# Binder notes: the W82 loop and helical groove of a phage metallopeptidase

W82 is the residue to find first on this target: a large aromatic side chain in a loop, next to the acidic pair D83 and D84. Beyond it, a helix carries E85, V87, A88, D89, F90, V91, A92, M95 and I96, so one end of the site is acidic and the rest largely greasy. A second helix supplies K60, Y64, H65 and T68. I98, F99 and K100 close off the far end.

The target is a metallopeptidase from unclassified Caudoviricetes (tailed phages), and the sequence used may be only one domain of it. H65 and H69 belong to an HExxH motif, the classic zinc-binding signature of such enzymes. The structures here are computer models, and each verdict on binding is a forecast drawn from how the modelled interface looked; nothing was measured.

Target sequence: MLELKTTIQVKIHNNTYNVHLVDEHSKYLIMDDGETHCGITNFVTKNIYIRNDLNDDSLKYTLYHEITHAYIESYGLLQVDWDDEIVADFVANYMIDIFKTIDEITSKLRKVVVNYETNKKKNNKHNF

The binder is a 63-residue minibinder with three helices. Helix 1 ran along the target's 84–96 helix, with N7, R10, I11, A14, I15 and T18 facing it. Helix 2 brought E29 to K60 and Y64, F33 to M95, I98 and F99, M36 to Y64, H65 and T68, and L37 to W82, V87 and F90.

Starting binder: MKTREENFKRIIDAIIETQEELPNVSAEESFDFVMMLLDEPGELEGKPEFKKQFLEEMEKRRR

Predicted complex (target, then binder):
Amino acid sequence: MLELKTTIQVKIHNNTYNVHLVDEHSKYLIMDDGETHCGITNFVTKNIYIRNDLNDDSLKYTLYHEITHAYIESYGLLQVDWDDEIVADFVANYMIDIFKTIDEITSKLRKVVVNYETNKKKNNKHNF
Amino acid sequence: MKTREENFKRIIDAIIETQEELPNVSAEESFDFVMMLLDEPGELEGKPEFKKQFLEEMEKRRR
């Protein structure tokens, strides 16, 4: 099976993360709990893996989840006891940057997906 | 230290500032983001009244 390979680099604090769209059978989507986690963030390798068969809403939600994990780790917040005051501080400090990063990713992905779908339609028409 | 209600309104203020910078961010997306942050181990458990209160406050602040 051909895997659609898409890699987008984003800078999160002092870390450069690679965001990859991977096939649903990719080994990078290992699910230890047996649930459908649609993405994985690896803090050590600075790689984020997202399933390439998600609809737009699921893709965007999964990106929020994974990019937020990367922000929390990159700013040293994994060990903080979260309460509503810390959440308010986090939203005030980082939400704009997180959503800008997600907009950058989805904008670049939308351009790739549109080009791929357009070419696939042309190829299907020509082949049939 | 701030009350829970004050922190809730601080969250709403920050979301409104985010929407001013990024006009395509919806209230629903913002709620999902906040729930993701609040949904730690031991989770809020998806309280529908919490979502309703959140969205009502967003509407009030837009007025």
């Amino acid at each position: 099976m051909l895997e659609l390979k898409t890699t987008i680099q984003v800078k999160i604090h002092n870390n450069t993360y690679n965001v990859h769209l991977v096939d649903e059978h990719s080994k990078y989507l290992i699910m230890d709990d047996g649930e459908t986690h649609c993405g994985i963030t690896n803090f050590v390798t600075k790689n984020i893996y997202i399933r390439n068969d998600l609809n737009d809403d699921s893709l965007k939600y999964t990106l929020y989840h994974e990019i937020t994990h990367a922000y929390i780790e990159s700013y040293g917040l994994l060990q903080v006891d979260w309460d509503d005051e810390i959440v308010a501080d986090f939203v005030a400090n980082y939400m704009i940057d997180i959503f800008k990063t997600i907009d950058e990713i989805t904008s670049k992905l939308r351009k790739v997906v549109v080009n791929y779908e357009t070419n696939k339609k042309k190829n299907n028409k020509h082949n049939f | 230290m701030k009350t829970r209600e004050e922190n809730f309104k601080r969250i709403i203020d920050a979301i409104i500032e985010t929407q001013e910078e990024l006009p395509n961010v919806s209230a629903e997306e913002s709620f999902d983001f906040v729930m993701m942050l609040l949904d730690e181990p031991g989770e809020l458990e998806g309280k529908p009244e919490f979502k309703k209160q959140f969205l009502e406050e967003m509407e009030k602040r837009r007025r």

At each step, mutations were made on the best design so far, called the parent.

## The far end of helix 1: I96 and K100

Step 1 was E17K. E17, on helix 1, only grazed the target's I96. The binder with E17K was predicted to bind the target as avidly as the parent, so the parent stayed. K17 made fuller contact with I96, probably through the carbon chain of the lysine, but that small gain did not register.

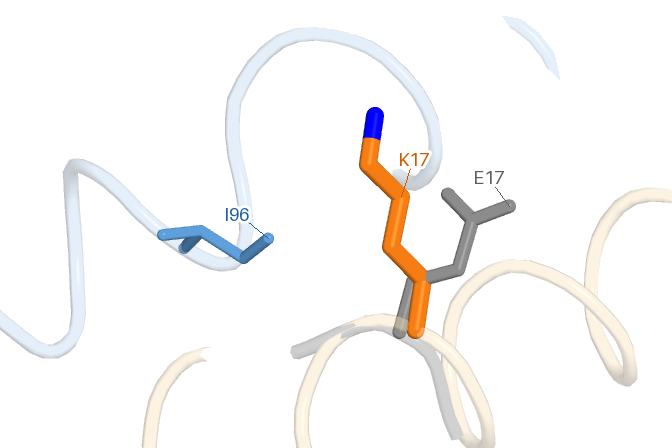
Close-up of E17K beside the target's I96, with the old side chain in gray, the new one in orange and the target in blue. Only one of the repeated predictions is pictured each time, with dashes for its possible hydrogen bonds; some don't hold up in repeat predictions, and the text doesn't count them.

Step 2 combined R4E+N7L+E21P+M36I. On helix 1, R4 sat at the edge of D84, N7 contacted D84, E85 and A88, and E21 touched I96 and formed a salt bridge with K100. On helix 2, M36 covered Y64, H65 and T68. The predicted effect on the binder's hold was much looser, and the parent stayed. The model gave no trustworthy pose, so no new contacts can be read. Proline tends to break helices, which makes E21P a plausible contributor, but the four mutations cannot be separated.

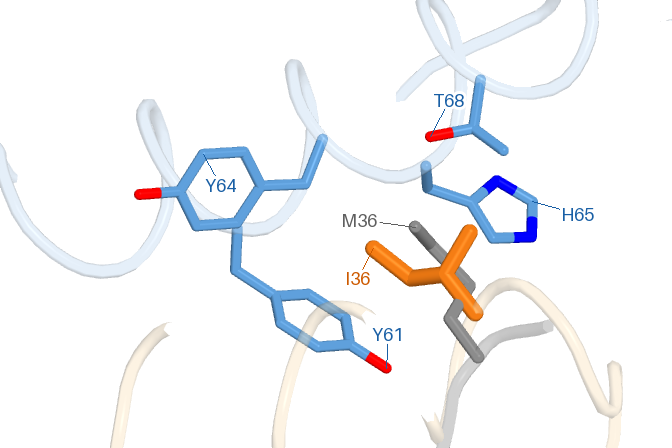
Close-up of M36I, with the target's Y61, Y64, H65 and T68.

Step 3 was E21V, alone this time, replacing the same glutamate that paired with K100 and touched I96. With E21V, the binder was predicted to grip the target about the same, and the parent stayed. V21 kept I96 and gave up the salt bridge. The likely reading is that the K100 pairing contributed little overall.

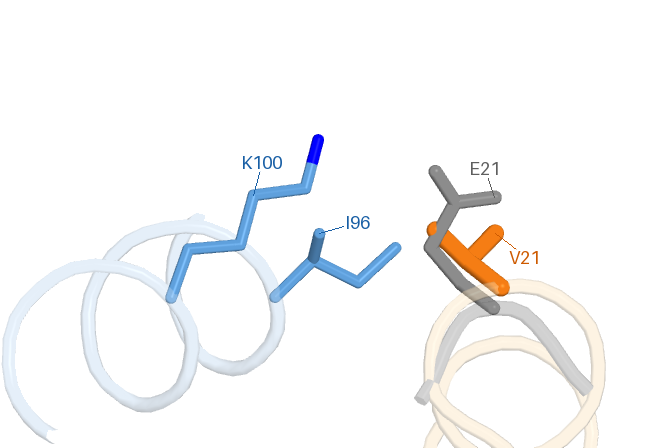
Close-up of E21V, with the target's I96 and K100.

Step 4 was K2D+N7H+E21Q+F33Y. K2, in the leading loop, brushed E85; N7 and E21 had the contacts already described; F33, on helix 2, sat against M95, I98 and F99. The binder with these four mutations was expected to bind as avidly as the parent, which was kept. D2 had no steady contact, H7 held all of N7's partners, and Q21 kept only I96. Y33 still covered M95, I98 and F99, and added Y64 and a hydrogen bond to T68. Tyrosine keeps the aromatic ring of phenylalanine, which probably explains why that pocket stayed filled.

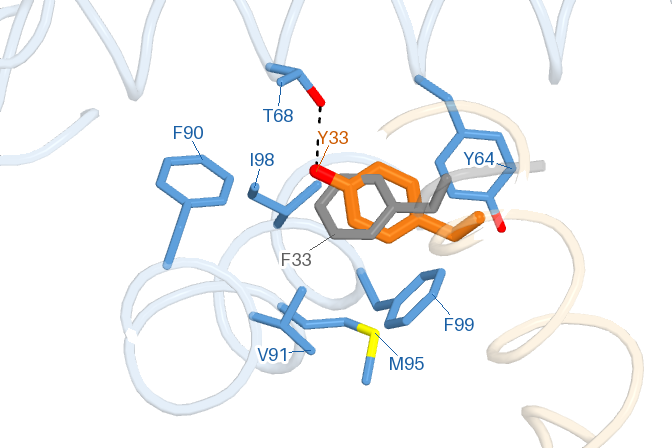
Close-up of F33Y, with the target's Y64, T68, F90, V91, M95, I98 and F99.

## The A88 face and the charged edges

Step 5 was I11W+L38I+E40Q. I11, in the middle of helix 1, rested on A88. L38, on helix 2, rested on V87, and E40, further along that helix, just reached W82. The change was predicted to leave the binder's hold much looser, so the parent stayed. No reliable pose came back. Tryptophan is far bulkier than isoleucine and may not have fitted against A88, though the other two mutations could share the blame.

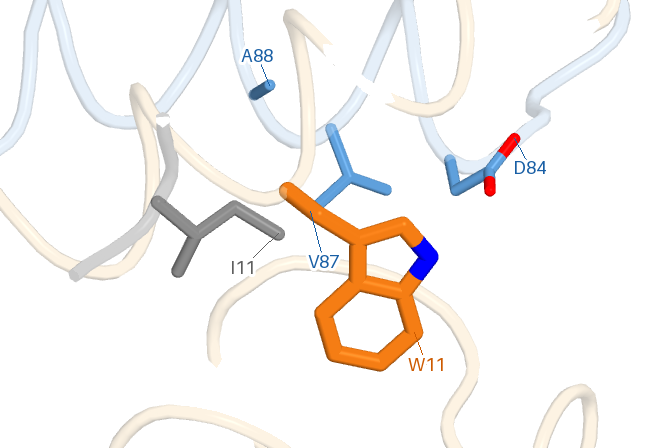
Close-up of I11W, the variant laid onto the earlier design's pose, with the target's D84, V87 and A88.

Step 6 was R10T+E29I+L37E+E40R. R10, on helix 1, contacted A88 and formed a salt bridge with D89. On helix 2, E29 had a salt bridge to K60 and a hydrogen bond to Y64, L37 lay among W82, V87 and F90, and E40 was at the edge of W82. With these mutations, the binder was predicted to grip the target far worse, and the parent stayed. Again there was no dependable pose. The set removed two charge pairings and put a charged glutamate where a greasy leucine had been, a likely cause taken together, but not one that can be pinned to a single residue.

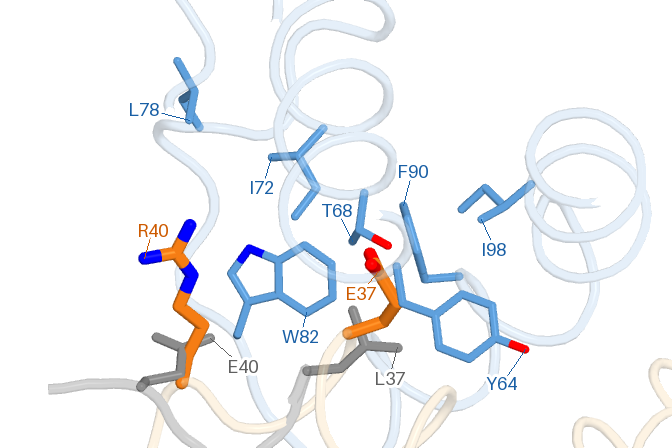
Close-up of L37E and E40R, the variant laid onto the earlier design's pose, with the target's Y64, T68, I72, L78, W82, F90 and I98.

Step 7 was R4K, at the start of helix 1, where R4 lightly touched D84. The binder with R4K was predicted to bind as avidly as the parent, which stayed. K4 made the same light contact. Both side chains are positive beside an acidic residue, so the chemistry had hardly changed.

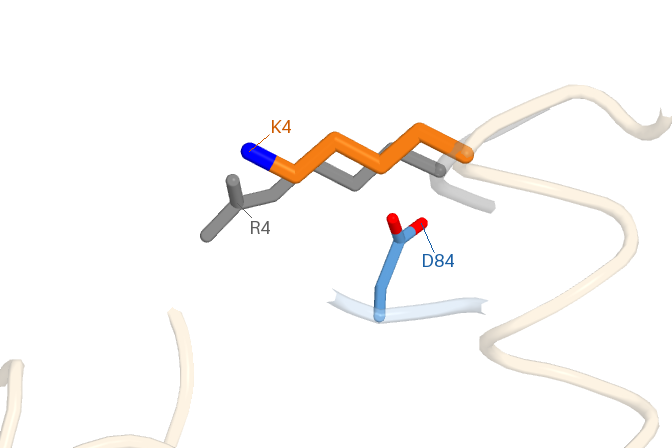
Close-up of R4K, with the target's D84.

## The W82 loop and the H65 corner

Step 8 was P41L. P41, at the end of helix 2, had no steady contact with the target. The predicted effect on the binder's hold was tighter, and P41L was carried forward into a new parent. L41 now lay against W82. Elsewhere, S30 reached M95, the side chain of K47 formed a hydrogen bond to the backbone of W82, and F50 touched D84. As the only mutation, P41L earns the credit; a greasy side chain covering an exposed aromatic one is the probable reason.

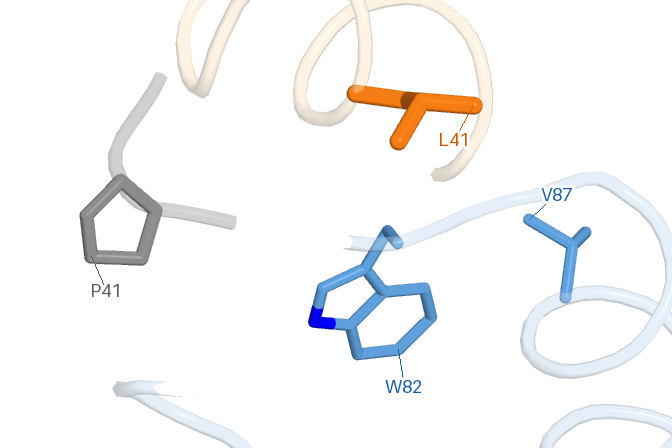
Close-up of P41L, the old binder laid onto the new pose, with the target's W82 and V87.

Step 9 was E40R. In the new parent, E40 formed a hydrogen bond to H65 and also contacted H69. With E40R, the binder was predicted to grip the target about the same, and the parent stayed. R40 only skimmed H69 and I72. I11 gained V87 and V91, while K2 lost a salt bridge to E85 and S30 lost M95. These shifts may have offset one another.

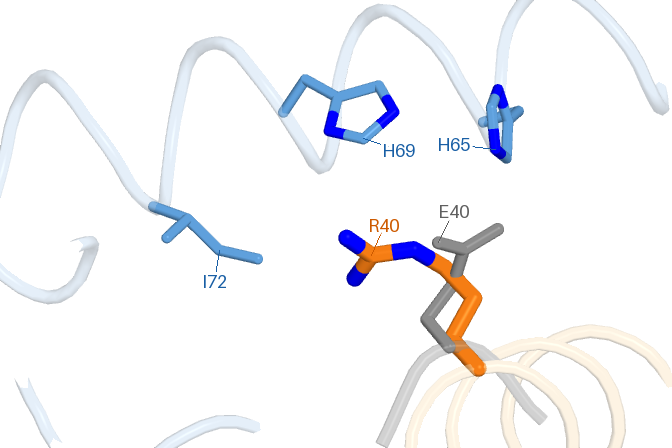
Close-up of E40R, with the target's H65, H69 and I72.

## The acidic end: E85 and D89

Step 10 was K2R+P23G+L37A. K2, in the leading loop, had a salt bridge to E85. P23, in the loop between helices 1 and 2, touched nothing steadily, and L37, on helix 2, rested on F90. The binder with these mutations was predicted to bind less avidly than the parent, which was kept. R2 paired with both E85 and D89, and its backbone formed a hydrogen bond to E85. G23 stayed clear of the target, and A37 lost its hold on F90. Alanine is much smaller than leucine, so the gap at position 37 is the likelier cause, though P23G was not tested apart from it.

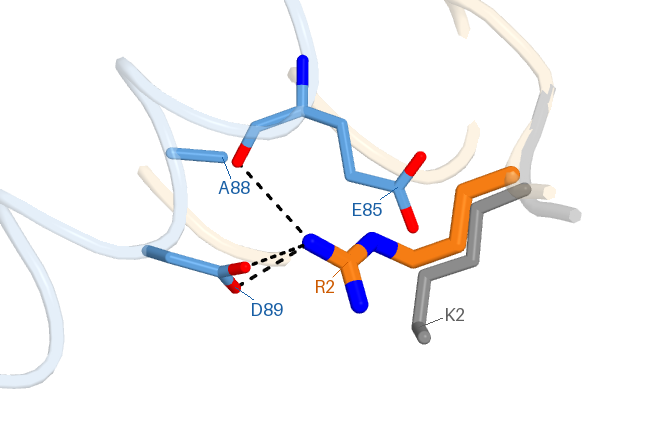
Close-up of K2R, with the target's E85, A88 and D89.

Step 11 was K2R+I11L+G42A+F54L. K2 again started with its salt bridge to E85, and I11 with its contact to A88. G42, in the loop after helix 2, and F54, on helix 3, had no steady contact. The change was predicted to give a tighter hold, and all four mutations passed into the new parent. R2 again paired with E85 and D89, and L11 touched V91 as well as A88. A42 and L54 still stood apart from the target. Arginine's positive charge suits this acidic end, a fair partial explanation, but the four contributions were never separated.

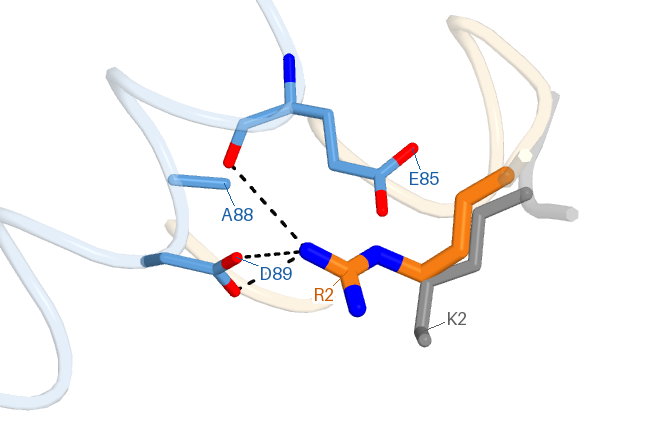
Close-up of K2R in its second trial, with the target's E85, A88 and D89.

Step 12 was T18I+S30L+M36F. T18, on helix 1, sat against I96 and F99. On helix 2, S30 touched M95, and M36 covered Y61, Y64, H65 and T68. With these mutations, the binder was predicted to grip the target about the same, and the parent stayed. I18 contacted M95 and I96, L30 added F99, and F36 kept H65 and T68 but gave up both tyrosines. Other small contacts came and went along helix 1, so gains and losses plausibly balanced.

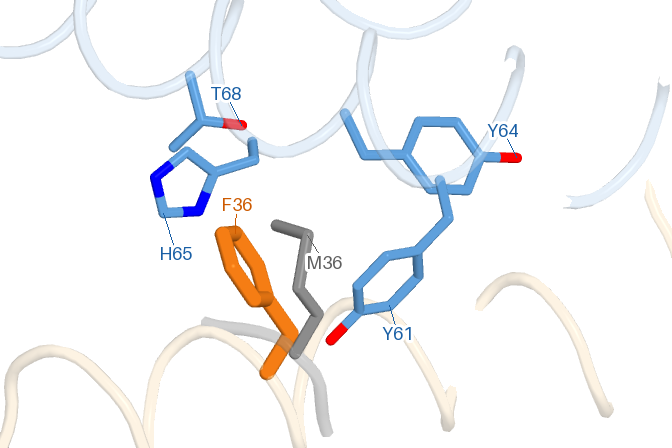
Close-up of M36F, with the target's Y61, Y64, H65 and T68.

Step 13 was R2Y+L38Y+E40Q. R2 held E85 and D89, L38 rested on V87, and E40 had hydrogen bonds to H65 and H69. The binder with these mutations was expected to bind less avidly than the parent, which stayed. Y2 kept the backbone hydrogen bond to E85 but neither salt bridge. Y38 still touched V87, and Q40 kept H69 while losing the hydrogen bond to H65. Tyrosine carries no positive charge to offer the two acids, a likely part of the loss.

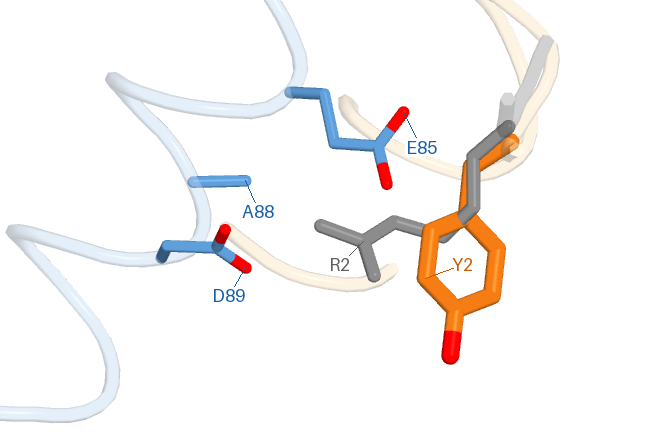
Close-up of R2Y, with the target's E85, A88 and D89.

## The K60 edge and the greasy middle

Step 14 was L22P+E29K+S30R. L22, in the loop after helix 1, covered I96, F99 and K100. E29 paired with K60 and bonded to Y64, and S30 touched M95. The predicted effect on the binder's hold was much looser, and the parent stayed. No pose could be relied on. Lysine at position 29 would put like charges together near K60, one probable fault among three mutations.

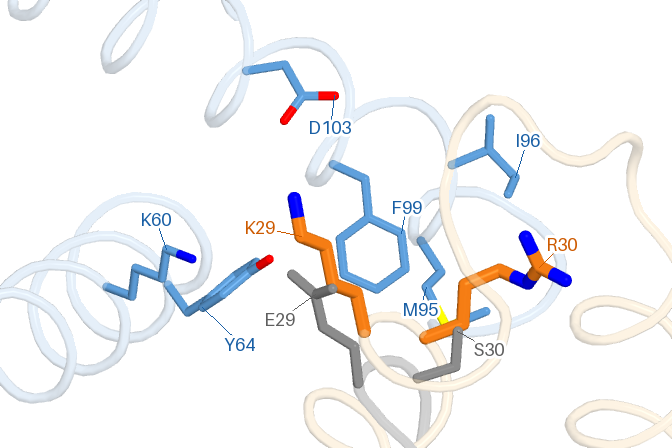
Close-up of E29K and S30R, with the target's K60, Y64, M95, I96, F99 and D103.

Step 15 was L11Y+A14L+I15T+E21R, all on helix 1. L11 touched A88 and V91, A14 touched V91 and A92, I15 grazed M95, and E21 contacted I96 and paired with K100. With these mutations, the binder was predicted to grip the target far worse, and the parent stayed. Many contacts survived: Y11 reached V87 and A88, with a side-chain hydrogen bond to the backbone of D84, while L14 and T15 kept their partners. R21, however, brought a positive charge close to K100. That repulsion may have hurt, but the contacts do not fully explain so large a drop.

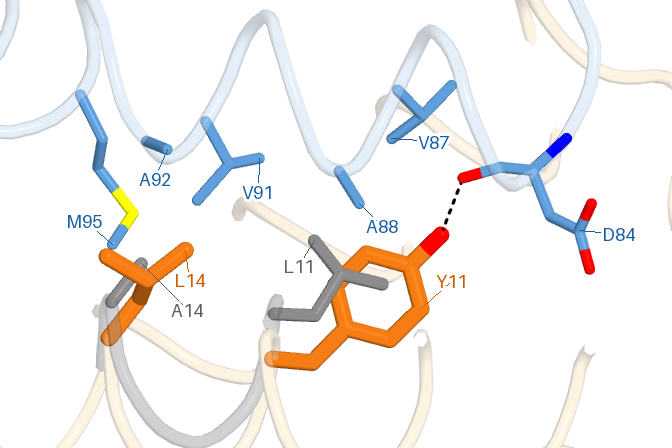
Close-up of L11Y and A14L, with the target's D84, V87, A88, V91, A92 and M95.

Step 16 was T3R+A14W+F33S. T3, in the leading loop, grazed D84. A14 lay on V91 and A92, and F33 filled the space among T68, M95, I98 and F99. The binder with these mutations was predicted to bind far less avidly than the parent, which was kept. R3 grazed D84 and E85, W14 reached V91, M95 and F99, and S33 kept only M95 and F99. R2 also lost its salt bridge to D89. Serine is small and polar, a poor filler for a greasy pocket, though A14W may have done harm too.

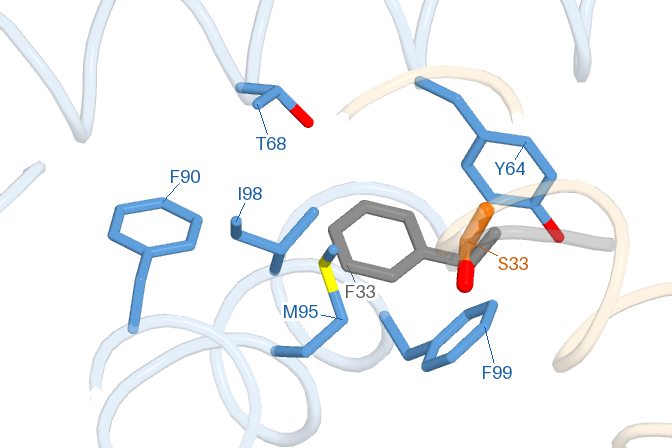
Close-up of F33S, with the target's Y64, T68, F90, M95, I98 and F99.

Step 17 was E20K, on helix 1, where E20 touched nothing on the target. The change was predicted to leave the binder's hold neither tighter nor looser, and the parent stayed. K20 was equally remote. With no contact before or after, a flat result is unsurprising.

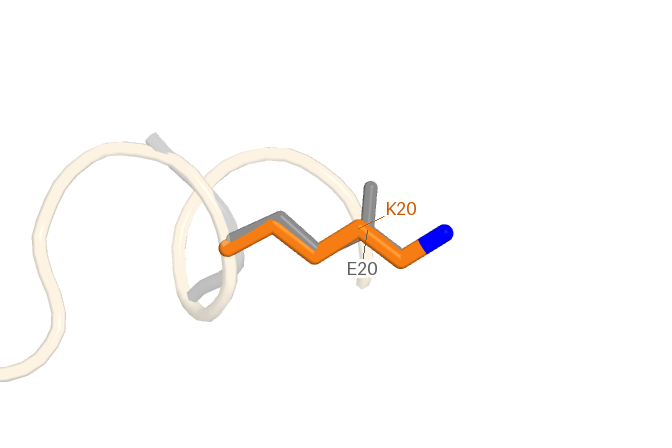
Close-up of E20K, where no target residue is close enough to be drawn.

## The H65 and F90 pockets

Step 18 was A14S+M36F+K60R. A14 contacted V91 and A92, M36 covered Y61, Y64, H65 and T68, and the binder's own K60, on helix 3, touched nothing. With these mutations, the binder was predicted to grip the target better, and all three joined the new parent. S14 only skimmed V91, A92 and M95, F36 kept H65 and T68, and R60 remained free of the target. R4 gained D84 and L11 gained V87, while L37 lost W82. The contacts do not single out a cause.

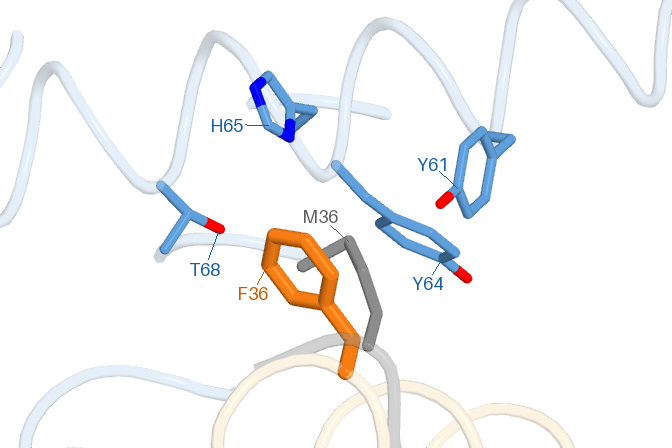
Close-up of M36F in its second trial, with the target's Y61, Y64, H65 and T68.

Step 19 was Q19E+L37A+R61Q. Q19, on helix 1, and R61, on helix 3, had no steady contact, while L37 rested on V87 and F90. The binder with these mutations was predicted to bind less avidly than the parent, which stayed. E19 and Q61 remained out of reach, and A37 barely met V87. The smaller side chain is the likeliest reason, since it was the only one of the three at the interface.

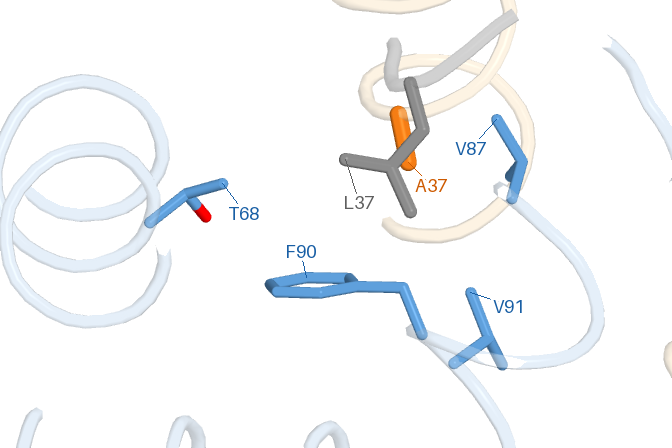
Close-up of L37A, with the target's T68, V87, F90 and V91.

The best design was therefore the parent from step 18, carrying K2R, I11L, A14S, M36F, P41L, G42A, F54L and K60R. It was predicted to bind far better than the starting binder.

Final binder: MRTREENFKRLIDSIIETQEELPNVSAEESFDFVMFLLDELAELEGKPEFKKQLLEEMERRRR

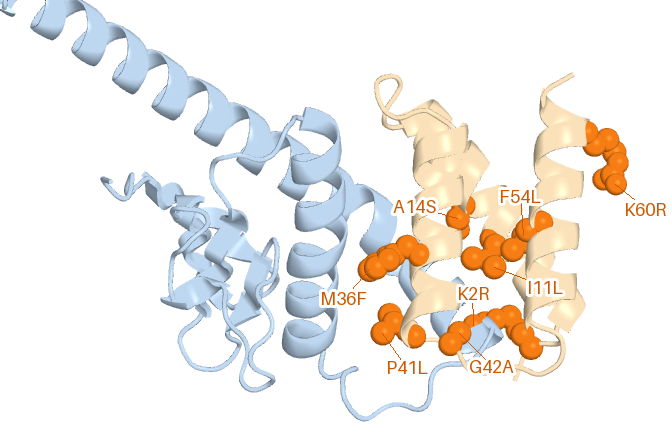
The whole final complex, with the target in pale blue, the binder in pale orange and the side chains that differ from the start as orange spheres.

## What this target wants from a binder

The predictions favor positive charge at the acidic end: arginine at position 2 facing E85 and D89, arginine or lysine at 4 near D84, and arginine at 10 beside D89. Position 2 keeps some doubt, because K2D made no difference in an early group. Across the site, glutamate at 29 suits K60 and Y64; both replacements there fell in groups with much weaker predictions.

The greasy middle favors side chains matched to the space. Leucine at 41, covering W82, is the clearest lesson, since it was tested alone. Leucine at 37 is well supported for V87 and F90, as alanine appeared in two weaker groups and glutamate in a much weaker one. Leucine did well at 11, in company, while tryptophan and tyrosine there came with large losses. Position 14 seems to prefer something small, alanine or serine. Position 33 wants an aromatic ring against M95, I98 and F99, and phenylalanine at 36 looks at least as good as methionine over H65 and T68.

Position 21 tolerated losing its charge, but proline or arginine there came with large losses. Positions 17, 20 and 40 accepted a reversed charge when changed alone, so they look freer for other needs. What the predictions advise against is charge in the greasy middle, positive charge near K60 or K100, and shrinking the side chains at 33 and 37.